The target is a DUF1292 domain-containing protein from a Halanaerobiaceae bacterium.

Target sequence: MANEGTFWIDEEEGLLIIRDMDGVEDQFVIEDELFIDDNRYLILIPEESIDDAEAEAFVLKIINDQDEEVLTVIDDEEEFQMVKENYESLP

Starting antibody Fv, numbered sequentially along each chain: VH: QVQLQQPGAEVVKPGASVRLSCKASGYDFTLSFMNWVKQRPGQGLEWIGNIFALLNLINHNEKFKSKATLTADTSSSTAYMQLSSLTSDDSAVYYCARQYGYGSQLDYWGQGTTLTVSS VL: DVQMTQSPASLSVSVGETVTITCRASENFFFNWAWYQQKQGKSPQLLVYANDVREAGVPSRFSGSGSGTQYSLKINSLQSEDFGSYYCQHNYNNTLTFGSGTKLEIK

In silico complex, binder last:
């Protein structure tokens, strides 16, 4: 299913901001960005968790759908293992 | 401590709809898939679908695509599954279960809601 | 579509015996299998994920293994608390599939 909210990247602050359909915003620190086989992956930590030494990073994927960038998840086990191998801190 | 709270039982009439709930606590509800699993009495487990609340991404077992509608309320950390056009075949225990990280495994399960569809 | 079979459907064994439960897929492109235990009247509980990784708190007598299209759960030196039902599970194309289950009974 396609996303029904919006997102944008604050390059200066290094943040990903996601706004859902109810206008609620979540902010994530971009720890890293990976490009693998023409796919773009953002390695993220929730902003409220940045000072938690036990916080785990997670990954979201940006794809192009009909000239529009869409934020999604990794939906394939082989793709997940490939990304994990390139970023060892992922669970 | 991760917990998934489900009502214990629901009794409904054939042809009606019901909305089952799963309230999550102890983790960031929006950063994991929440899964729904059906188990009829004496039967095995059937995966219904999942939802990733942060992005409102929904996947269904094709068998349940027209039967089940998955939603989530991020402000209450609650996942919902609405079952429509109920028949006796829908009588079952319905579990919610958290999908761990990016793997396929379901590491925490609710206690299940027993749905009885009875005339 | 990927077909999956789980065997045996039921098994009667004595405490102290070793049990192997097997799942097979029709195609060889899965790398992440999970196993669940369900005791009577309880929710399923994760035992093994990523083919052979035990979940925290799961006794070492449980082990997962396999390759290609066949994956197995082995229970060494069965204990009385191990009887119940066991299910394998895999993920293909973001669709989760459970095996048909194995009921493990104490002889």
């Amino acid at each position: 299913m396609a996303n029904e909210g919006t997102f944008w990247i604050d390059e200066e602050e290094g943040l990903l901001i996601i706004r859902d359909m109810d206008g609620v915003e979540d902010q994530f620190v971009i720890e890293d960005e990976l490009f693998i086989d023409d796919n773009r992956y953002l390695i993220l930590i929730p902003e409220e968790s940045i000072d938690d030494a036990e916080a785990e990073a997670f990954v979201l994927k940006i794809i192009n759908d009909q000239d529009e960038e869409v934020l999604t998840v990794i939906d394939d086990e082989e793709e997940f293992q490939m990304v994990k191998e390139n970023y060892e801190s992922l669970p | 401590q991760v917990q998934l709270q489900q009502p214990g039982a629901e009794v409904v009439k054939p042809g009606a709809s019901v909305r089952l709930s799963c309230k999550a606590s102890g983790y960031d509800f929006t950063l994991s898939f929440m899964n729904w699993v059906k188990q009829r009495p004496g039967q095995g487990l059937e995966w219904i679908g999942n939802i990733f609340a942060l992005l409102n991404l929904i996947n269904h077992n094709e068998k349940f695509k027209s039967k089940a509608t998955l939603t989530a309320d991020t402000s209450s950390s609650t996942a919902y599954m609405q079952l429509s056009s109920l028949t006796s075949d829908d009588s079952a225990v319905y579990y919610c279960a958290r999908q761990y990280g990016y793997g396929s495994q379901l590491d925490y399960w609710g206690q299940g809601t027993t749905l009885t569809v009875s005339s | 579509d990927v077909q999956m079979t789980q065997s045996p459907a039921s098994l009667s064994v004595s405490v102290g015996e070793t049990v192997t439960i097997t799942c097979r897929a029709s195609e060889n492109f899965f790398f992440n299998w999970a196993w669940y235990q369900q005791k009577q009247g309880k929710s399923p509980q994760l035992l093994v994920y990523a083919n052979d990784v035990r979940e925290a708190g799961v006794p070492s007598r449980f082990s997962g293994s396999g390759s290609g299209t066949q994956y197995s759960l082995k229970i060494n030196s069965l204990q009385s608390e191990d009887f119940g039902s066991y299910y394998c599970q895999h993920n293909y194309n973001n669709t989760l599939t459970f095996g048909s289950g194995t009921k493990l009974e104490i002889k």

All structures and binding outcomes here are computed predictions, with no experimental backing.

The first mutant carries light-chain Asn93→Asp, at a CDR-L3 position with no stable target contact. Engineered into the starting design, which is the initial incumbent, the mutation is predicted to preserve binding. Asp93 also makes no stable contact, so its charge probably has little to act on. It is not retained.

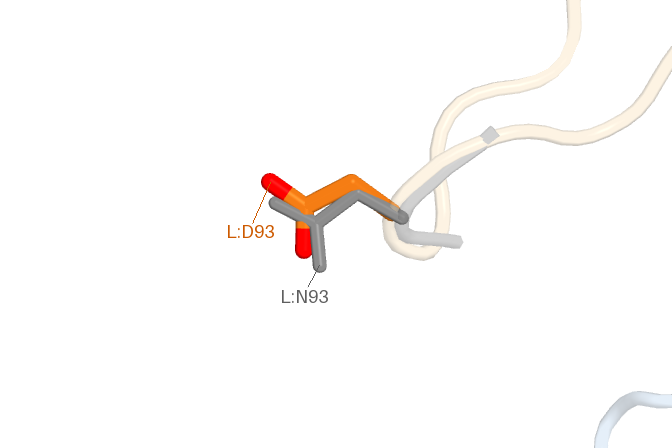
Light-chain Asn93→Asp, with the old side chain in gray and the new in orange; target residues, blue in the close-ups, are too distant to appear here. In every panel, a dashed line is a polar contact in that particular model; only those that persist from model to model count as bonds in the text.

Heavy-chain Phe33→Met and Leu57→Thr are tested together. Phe33 in CDR-H1 rests on target Val73, and Leu57 in CDR-H2 on target Thr72 and Val73. Once both are in the sequence, predicted affinity is far lower. The mutant cannot be placed reliably on the target and is discarded. Weakening two hydrophobic contacts around the same valine may be responsible, but neither mutation can be blamed individually.

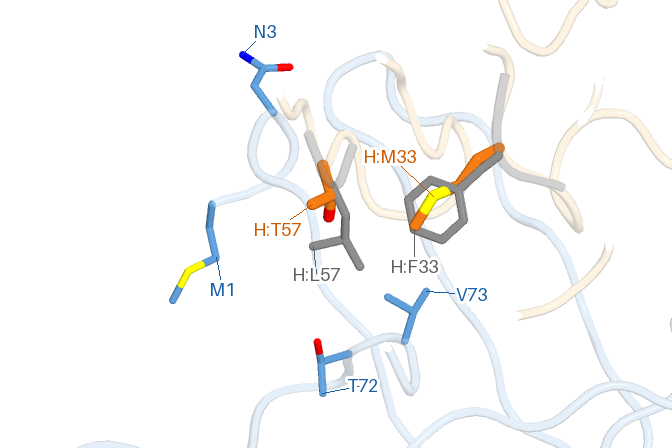
Heavy-chain Leu57→Thr and Phe33→Met, with target Met1, Asn3, Thr72 and Val73.

The next mutant pairs heavy-chain Leu57→Ile with Tyr102→Gln. Leu57 contacts target Thr72 and Val73, while Tyr102 in CDR-H3 hydrogen-bonds to the backbone of target Val59 and lies against Val59 and Phe80. The predicted effect on binding, judged against the incumbent, is an improvement. Ile57 keeps both contacts, and Gln102 keeps the hydrogen bond and the Phe80 contact, so the ring at 102 appears dispensable. These contacts do not explain the gain or show which mutation supplies it. Both are carried forward.

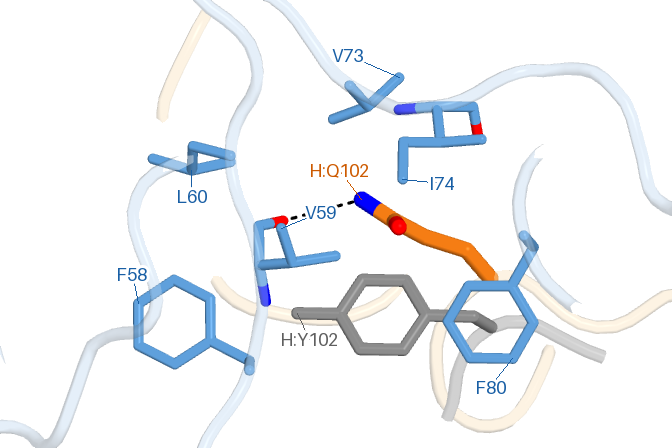
Heavy-chain Tyr102→Gln, with target Phe58, Val59, Leu60, Val73, Ile74 and Phe80.

Heavy-chain Leu31→Ile alters a CDR-H1 residue that sits against target Phe28 and Phe58. Engineered into the incumbent, the mutation tightens predicted binding. Ile31 keeps Phe58 and exchanges Phe28 for Pro46. The two side chains are equal in size and similarly hydrophobic, so the branch nearer the backbone probably fits this surface better. This mutant becomes the incumbent.

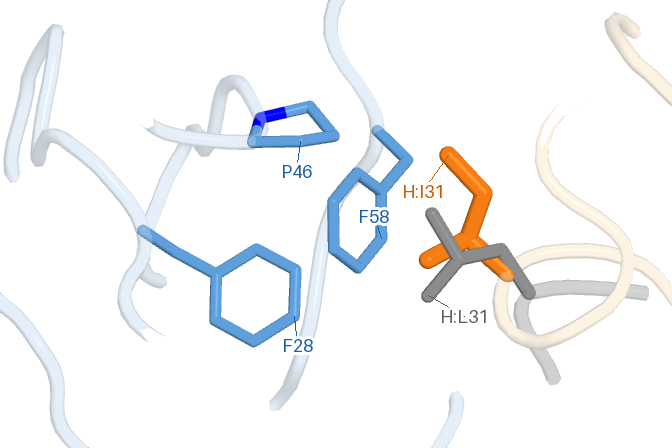
Heavy-chain Leu31→Ile, with target Phe28, Pro46 and Phe58.

Heavy-chain Leu55→Phe enlarges a CDR-H2 residue that lies on target Leu60, Leu71 and Thr72. With Phe55 in the sequence, affinity is expected to be much lower. The ring keeps these partners and also reaches target Asn3, Ile18 and Val73, but heavy-chain Phe52 loses target Leu60 and heavy-chain Leu54 loses target Phe58. The added bulk probably unseats its neighbors in the loop, and Leu55 stays.

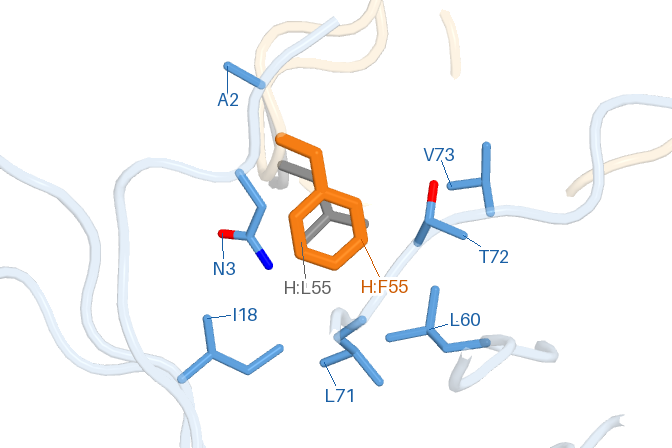
Heavy-chain Leu55→Phe, with target Ala2, Asn3, Ile18, Leu60, Leu71, Thr72 and Val73.

Light-chain Phe30→Lys places a positive charge in CDR-L1, where the ring leans on target Glu78. The modelled effect on binding is neutral. Lys30 only grazes Glu78 and forms no salt bridge, which suggests that an opposite charge nearby is not enough. The incumbent is unchanged.

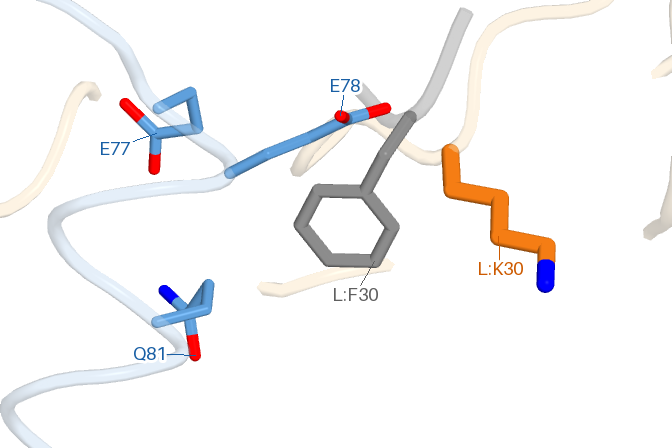
Light-chain Phe30→Lys, with target Glu77, Glu78 and Gln81.

Heavy-chain Phe33→Ser and Phe52→Glu replace two aromatic residues. Both touch target Val73, and Phe52 in CDR-H2 also touches target Leu60. Introduced together, the mutations are predicted to loosen binding severely. No reliable binding orientation emerges, and the pair is dropped. Removing both rings and setting a carboxylate against a hydrophobic patch is a plausible cause, although the two mutations are not separated here.

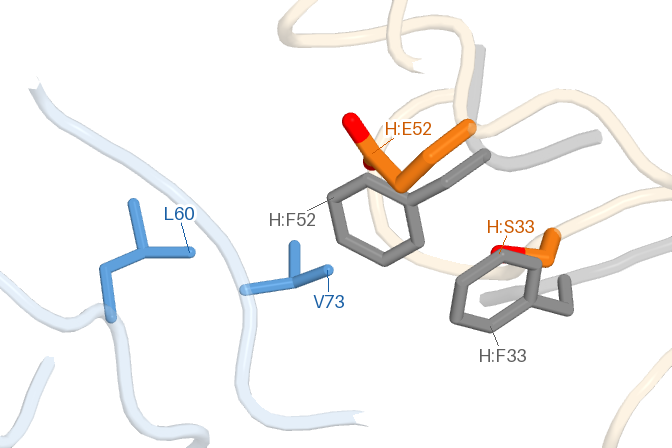
Heavy-chain Phe52→Glu and Phe33→Ser, with target Leu60 and Val73.

Heavy-chain Ser104→Thr adds a methyl group to a CDR-H3 residue in marginal contact with target Glu77. Once Thr104 is in place, predicted affinity is essentially unchanged. The contact remains marginal, so the methyl apparently finds nothing useful to cover. Ser104 is kept.

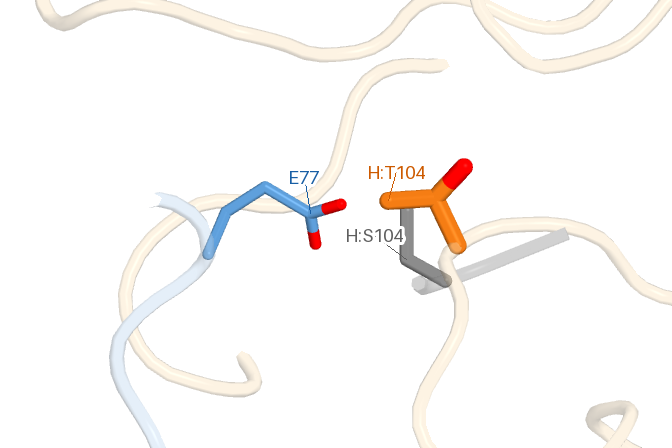
Heavy-chain Ser104→Thr, with target Glu77.

Heavy-chain Phe33→Ser is next combined with light-chain Phe30→Tyr. The original rings contact target Val73 and Glu78, respectively. Judged against the incumbent, the computed effect on binding is neutral. Ser33 has no stable contact, whereas Tyr30 lies against target Glu77 and hydrogen-bonds to Gln81. A gain at one site may offset a loss at the other, or both may be minor. Since Ser33 is tolerated here, Glu52 probably contributed to the earlier loss. Neither mutation is retained.

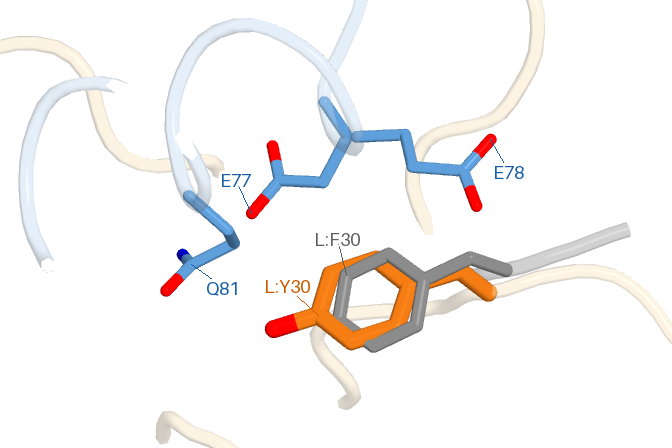
Light-chain Phe30→Tyr, with target Glu77, Glu78 and Gln81.

Another mutant carries heavy-chain Leu54→Phe and light-chain Phe30→Leu. Leu54 in CDR-H2 nestles among target Ile18, Phe28 and Phe58, and Phe30 touches target Glu78. Engineered into the incumbent, the pair greatly loosens predicted binding. The position of the antibody on the target becomes uncertain, and both mutations are discarded. Because light-chain position 30 has tolerated other residues, crowding by Phe54 is the likelier cause, though it is not tested alone.

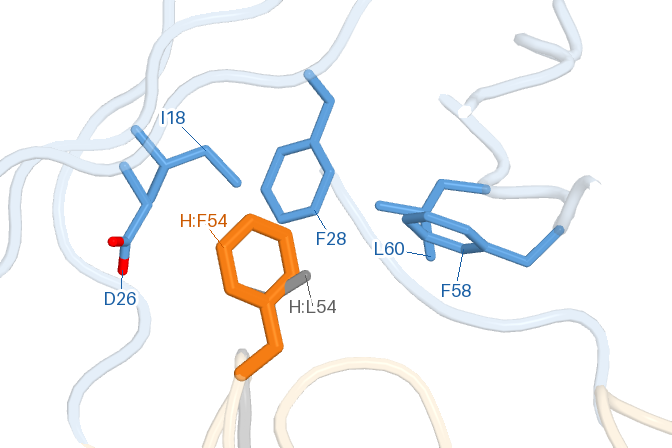
Heavy-chain Leu54→Phe, with target Ile18, Asp26, Phe28, Phe58 and Leu60.

Light-chain Phe30→His substitutes a smaller, polar ring for the one beside target Glu78. With His30 in the sequence, affinity is expected to stay about the same. His30 only brushes Glu78, while heavy-chain Leu54 gains target Asp26 and heavy-chain Ile31 loses target Pro46. As with lysine, the result suggests that the Glu78 contact is worth little. The incumbent stands.

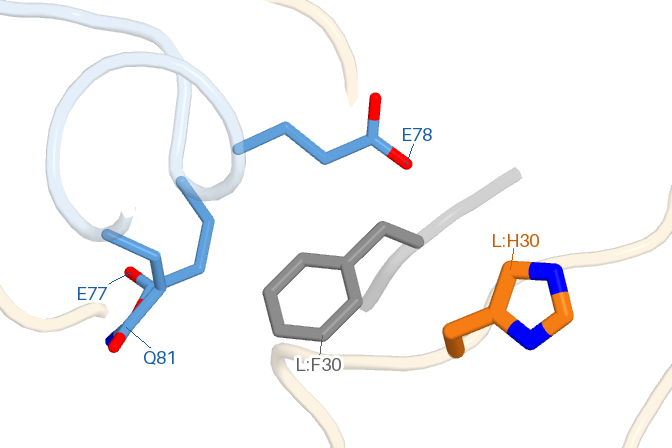
Light-chain Phe30→His, with target Glu77, Glu78 and Gln81.

Heavy-chain Phe33→Gln changes the ring on target Val73 with no accompanying mutation. The predicted effect on binding is a reduction. Gln33 makes no lasting contact, so the cost probably comes from losing hydrophobic cover on the valine. This fits the neutral Ser33 mutant if light-chain Tyr30 compensated there, or if a small polar residue is easier to accommodate. Phe33 is kept.

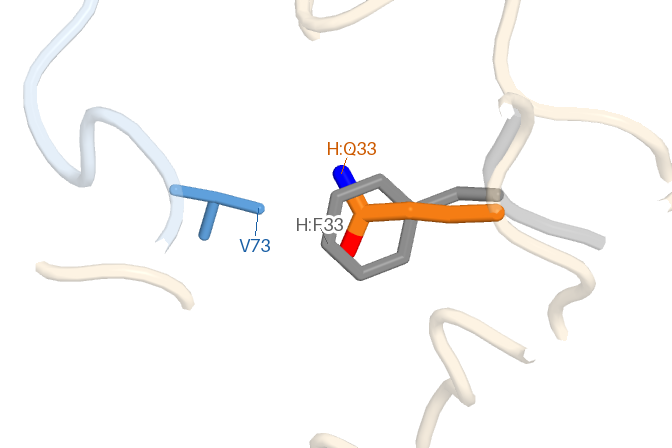
Heavy-chain Phe33→Gln, with target Val73.

Heavy-chain Gly103→Glu adds an acidic side chain in CDR-H3, where glycine makes only glancing contact with target Glu77 and Phe80. Built into the incumbent, the mutation is predicted to tighten binding. Glu103 lies against Phe80 and forms a salt bridge with target Lys84, while light-chain Asn32 loses its hydrogen bond and packing with Glu77. Although the target is strongly acidic, the side chain reaches a local positive charge, and the new contacts apparently outweigh those lost. This mutant becomes the incumbent.

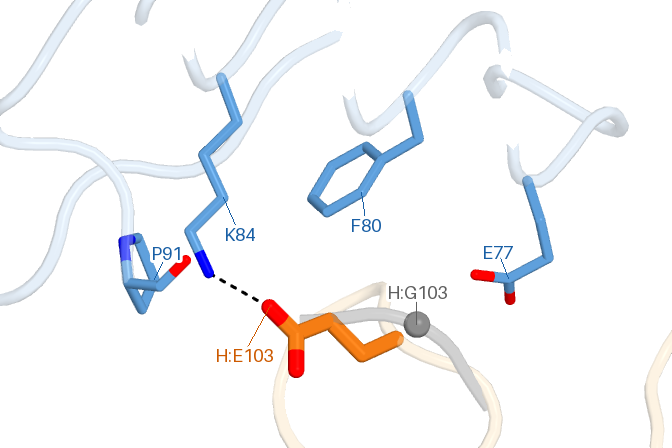
Heavy-chain Gly103→Glu, with target Glu77, Phe80, Lys84 and Pro91.

Heavy-chain Leu54→Pro is paired with heavy-chain Ser104→Gly. Leu54 contacts target Ile18, Phe28 and Phe58, and Ser104 just reaches target Glu77. Once both mutations are present, predicted affinity is lower. Pro54 keeps only Phe28, Gly104 has no stable partner, and the antibody shifts on the target. Heavy-chain Thr30, Ile31 and Leu55 gain target Asp26, Ile45 and Ile18, respectively. However, heavy-chain Phe52 loses target Val73, heavy-chain Leu55 loses target Thr72, and light-chain Asn94 loses target Asp75. Proline probably underfills the leucine site, but either mutation could alter loop shape. Neither is retained.

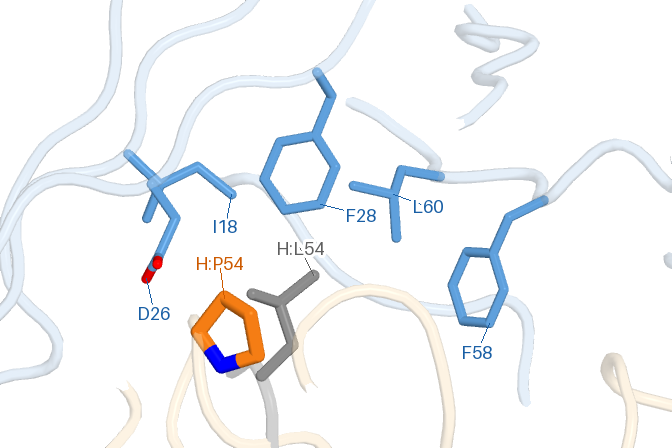
Heavy-chain Leu54→Pro, with target Ile18, Asp26, Phe28, Phe58 and Leu60.

Light-chain Asn93→Asp is tested again in the current incumbent, where Asn93 grazes target Asp75. The computed effect on binding is neutral. Asp93 has no stable contact, and light-chain Asn32 regains its hydrogen bond to target Glu77. Position 93 again appears peripheral, and the mutation is not kept.

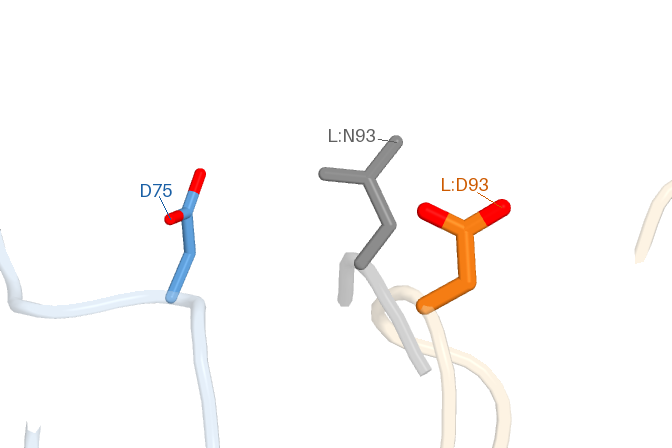
Light-chain Asn93→Asp, with target Asp75.

Heavy-chain Asp28→Asn removes a CDR-H1 negative charge that lies close to target Glu48. Engineered into the incumbent, the mutation preserves predicted binding. Asn28 lightly touches target Pro46 and Glu48, and heavy-chain Asn56 gains a hydrogen bond to target Glu4. The repulsion between the two acids was probably weak, and Asp28 remains.

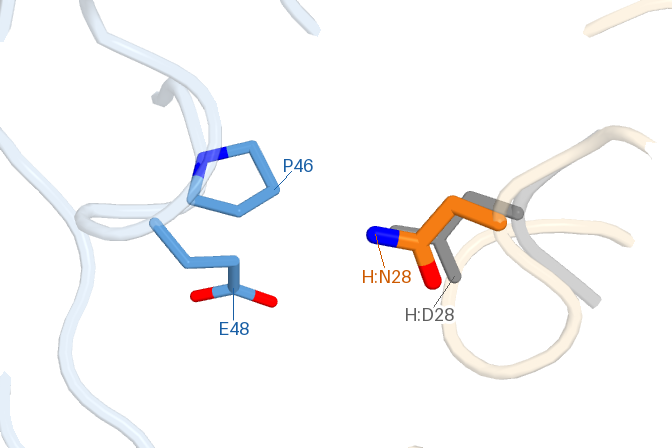
Heavy-chain Asp28→Asn, with target Pro46 and Glu48.

The best design overall carries heavy-chain Leu31→Ile, Leu57→Ile, Tyr102→Gln and Gly103→Glu, with the light chain unchanged. It is predicted to bind far better than the starting design, and its modelled interface is of moderate confidence.

Final sequence: VH: QVQLQQPGAEVVKPGASVRLSCKASGYDFTISFMNWVKQRPGQGLEWIGNIFALLNIINHNEKFKSKATLTADTSSSTAYMQLSSLTSDDSAVYYCARQYGQESQLDYWGQGTTLTVSS VL: DVQMTQSPASLSVSVGETVTITCRASENFFFNWAWYQQKQGKSPQLLVYANDVREAGVPSRFSGSGSGTQYSLKINSLQSEDFGSYYCQHNYNNTLTFGSGTKLEIK

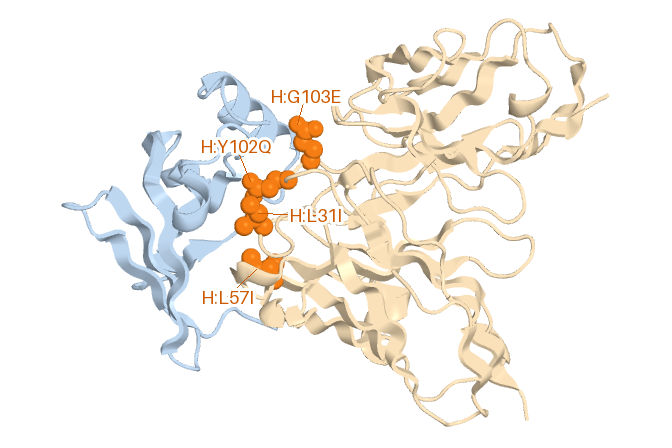
The final complex, with the target in pale blue, the antibody in pale orange and the side chains that differ from the start as orange spheres.

The predictions favor a close-fitting hydrophobic surface on the heavy chain, set against the target's strands and adjoining loop. Ile31 covers target Pro46 and Phe58, Leu54 meets target Ile18, Phe28 and Phe58, and Leu55 lies on target Leu60, Leu71 and Thr72. These sites appear to suit branched aliphatic side chains of leucine size. Heavy-chain Phe33, Phe52 and Ile57 surround target Val73, where nonpolar residues are favored.

In CDR-H3, the predictions favor a residue at 102 that hydrogen-bonds to the backbone of target Val59, as glutamine does, and a glutamate at 103 that spans target Phe80 and Lys84. Light-chain Phe31, Asn91 and Asn94 meet the acidic stretch of target Asp75, Glu77 and Glu78, though their importance is untested. Single mutations at light-chain positions 30 and 93 and heavy-chain positions 28 and 104 make little predicted difference.

The predictions argue against phenylalanine at heavy-chain 55, glutamine at heavy-chain 33, and weakening two contacts around target Val73 at once. On the evidence of paired mutations only, they also disfavor a charge at heavy-chain 52 and phenylalanine or proline at heavy-chain 54.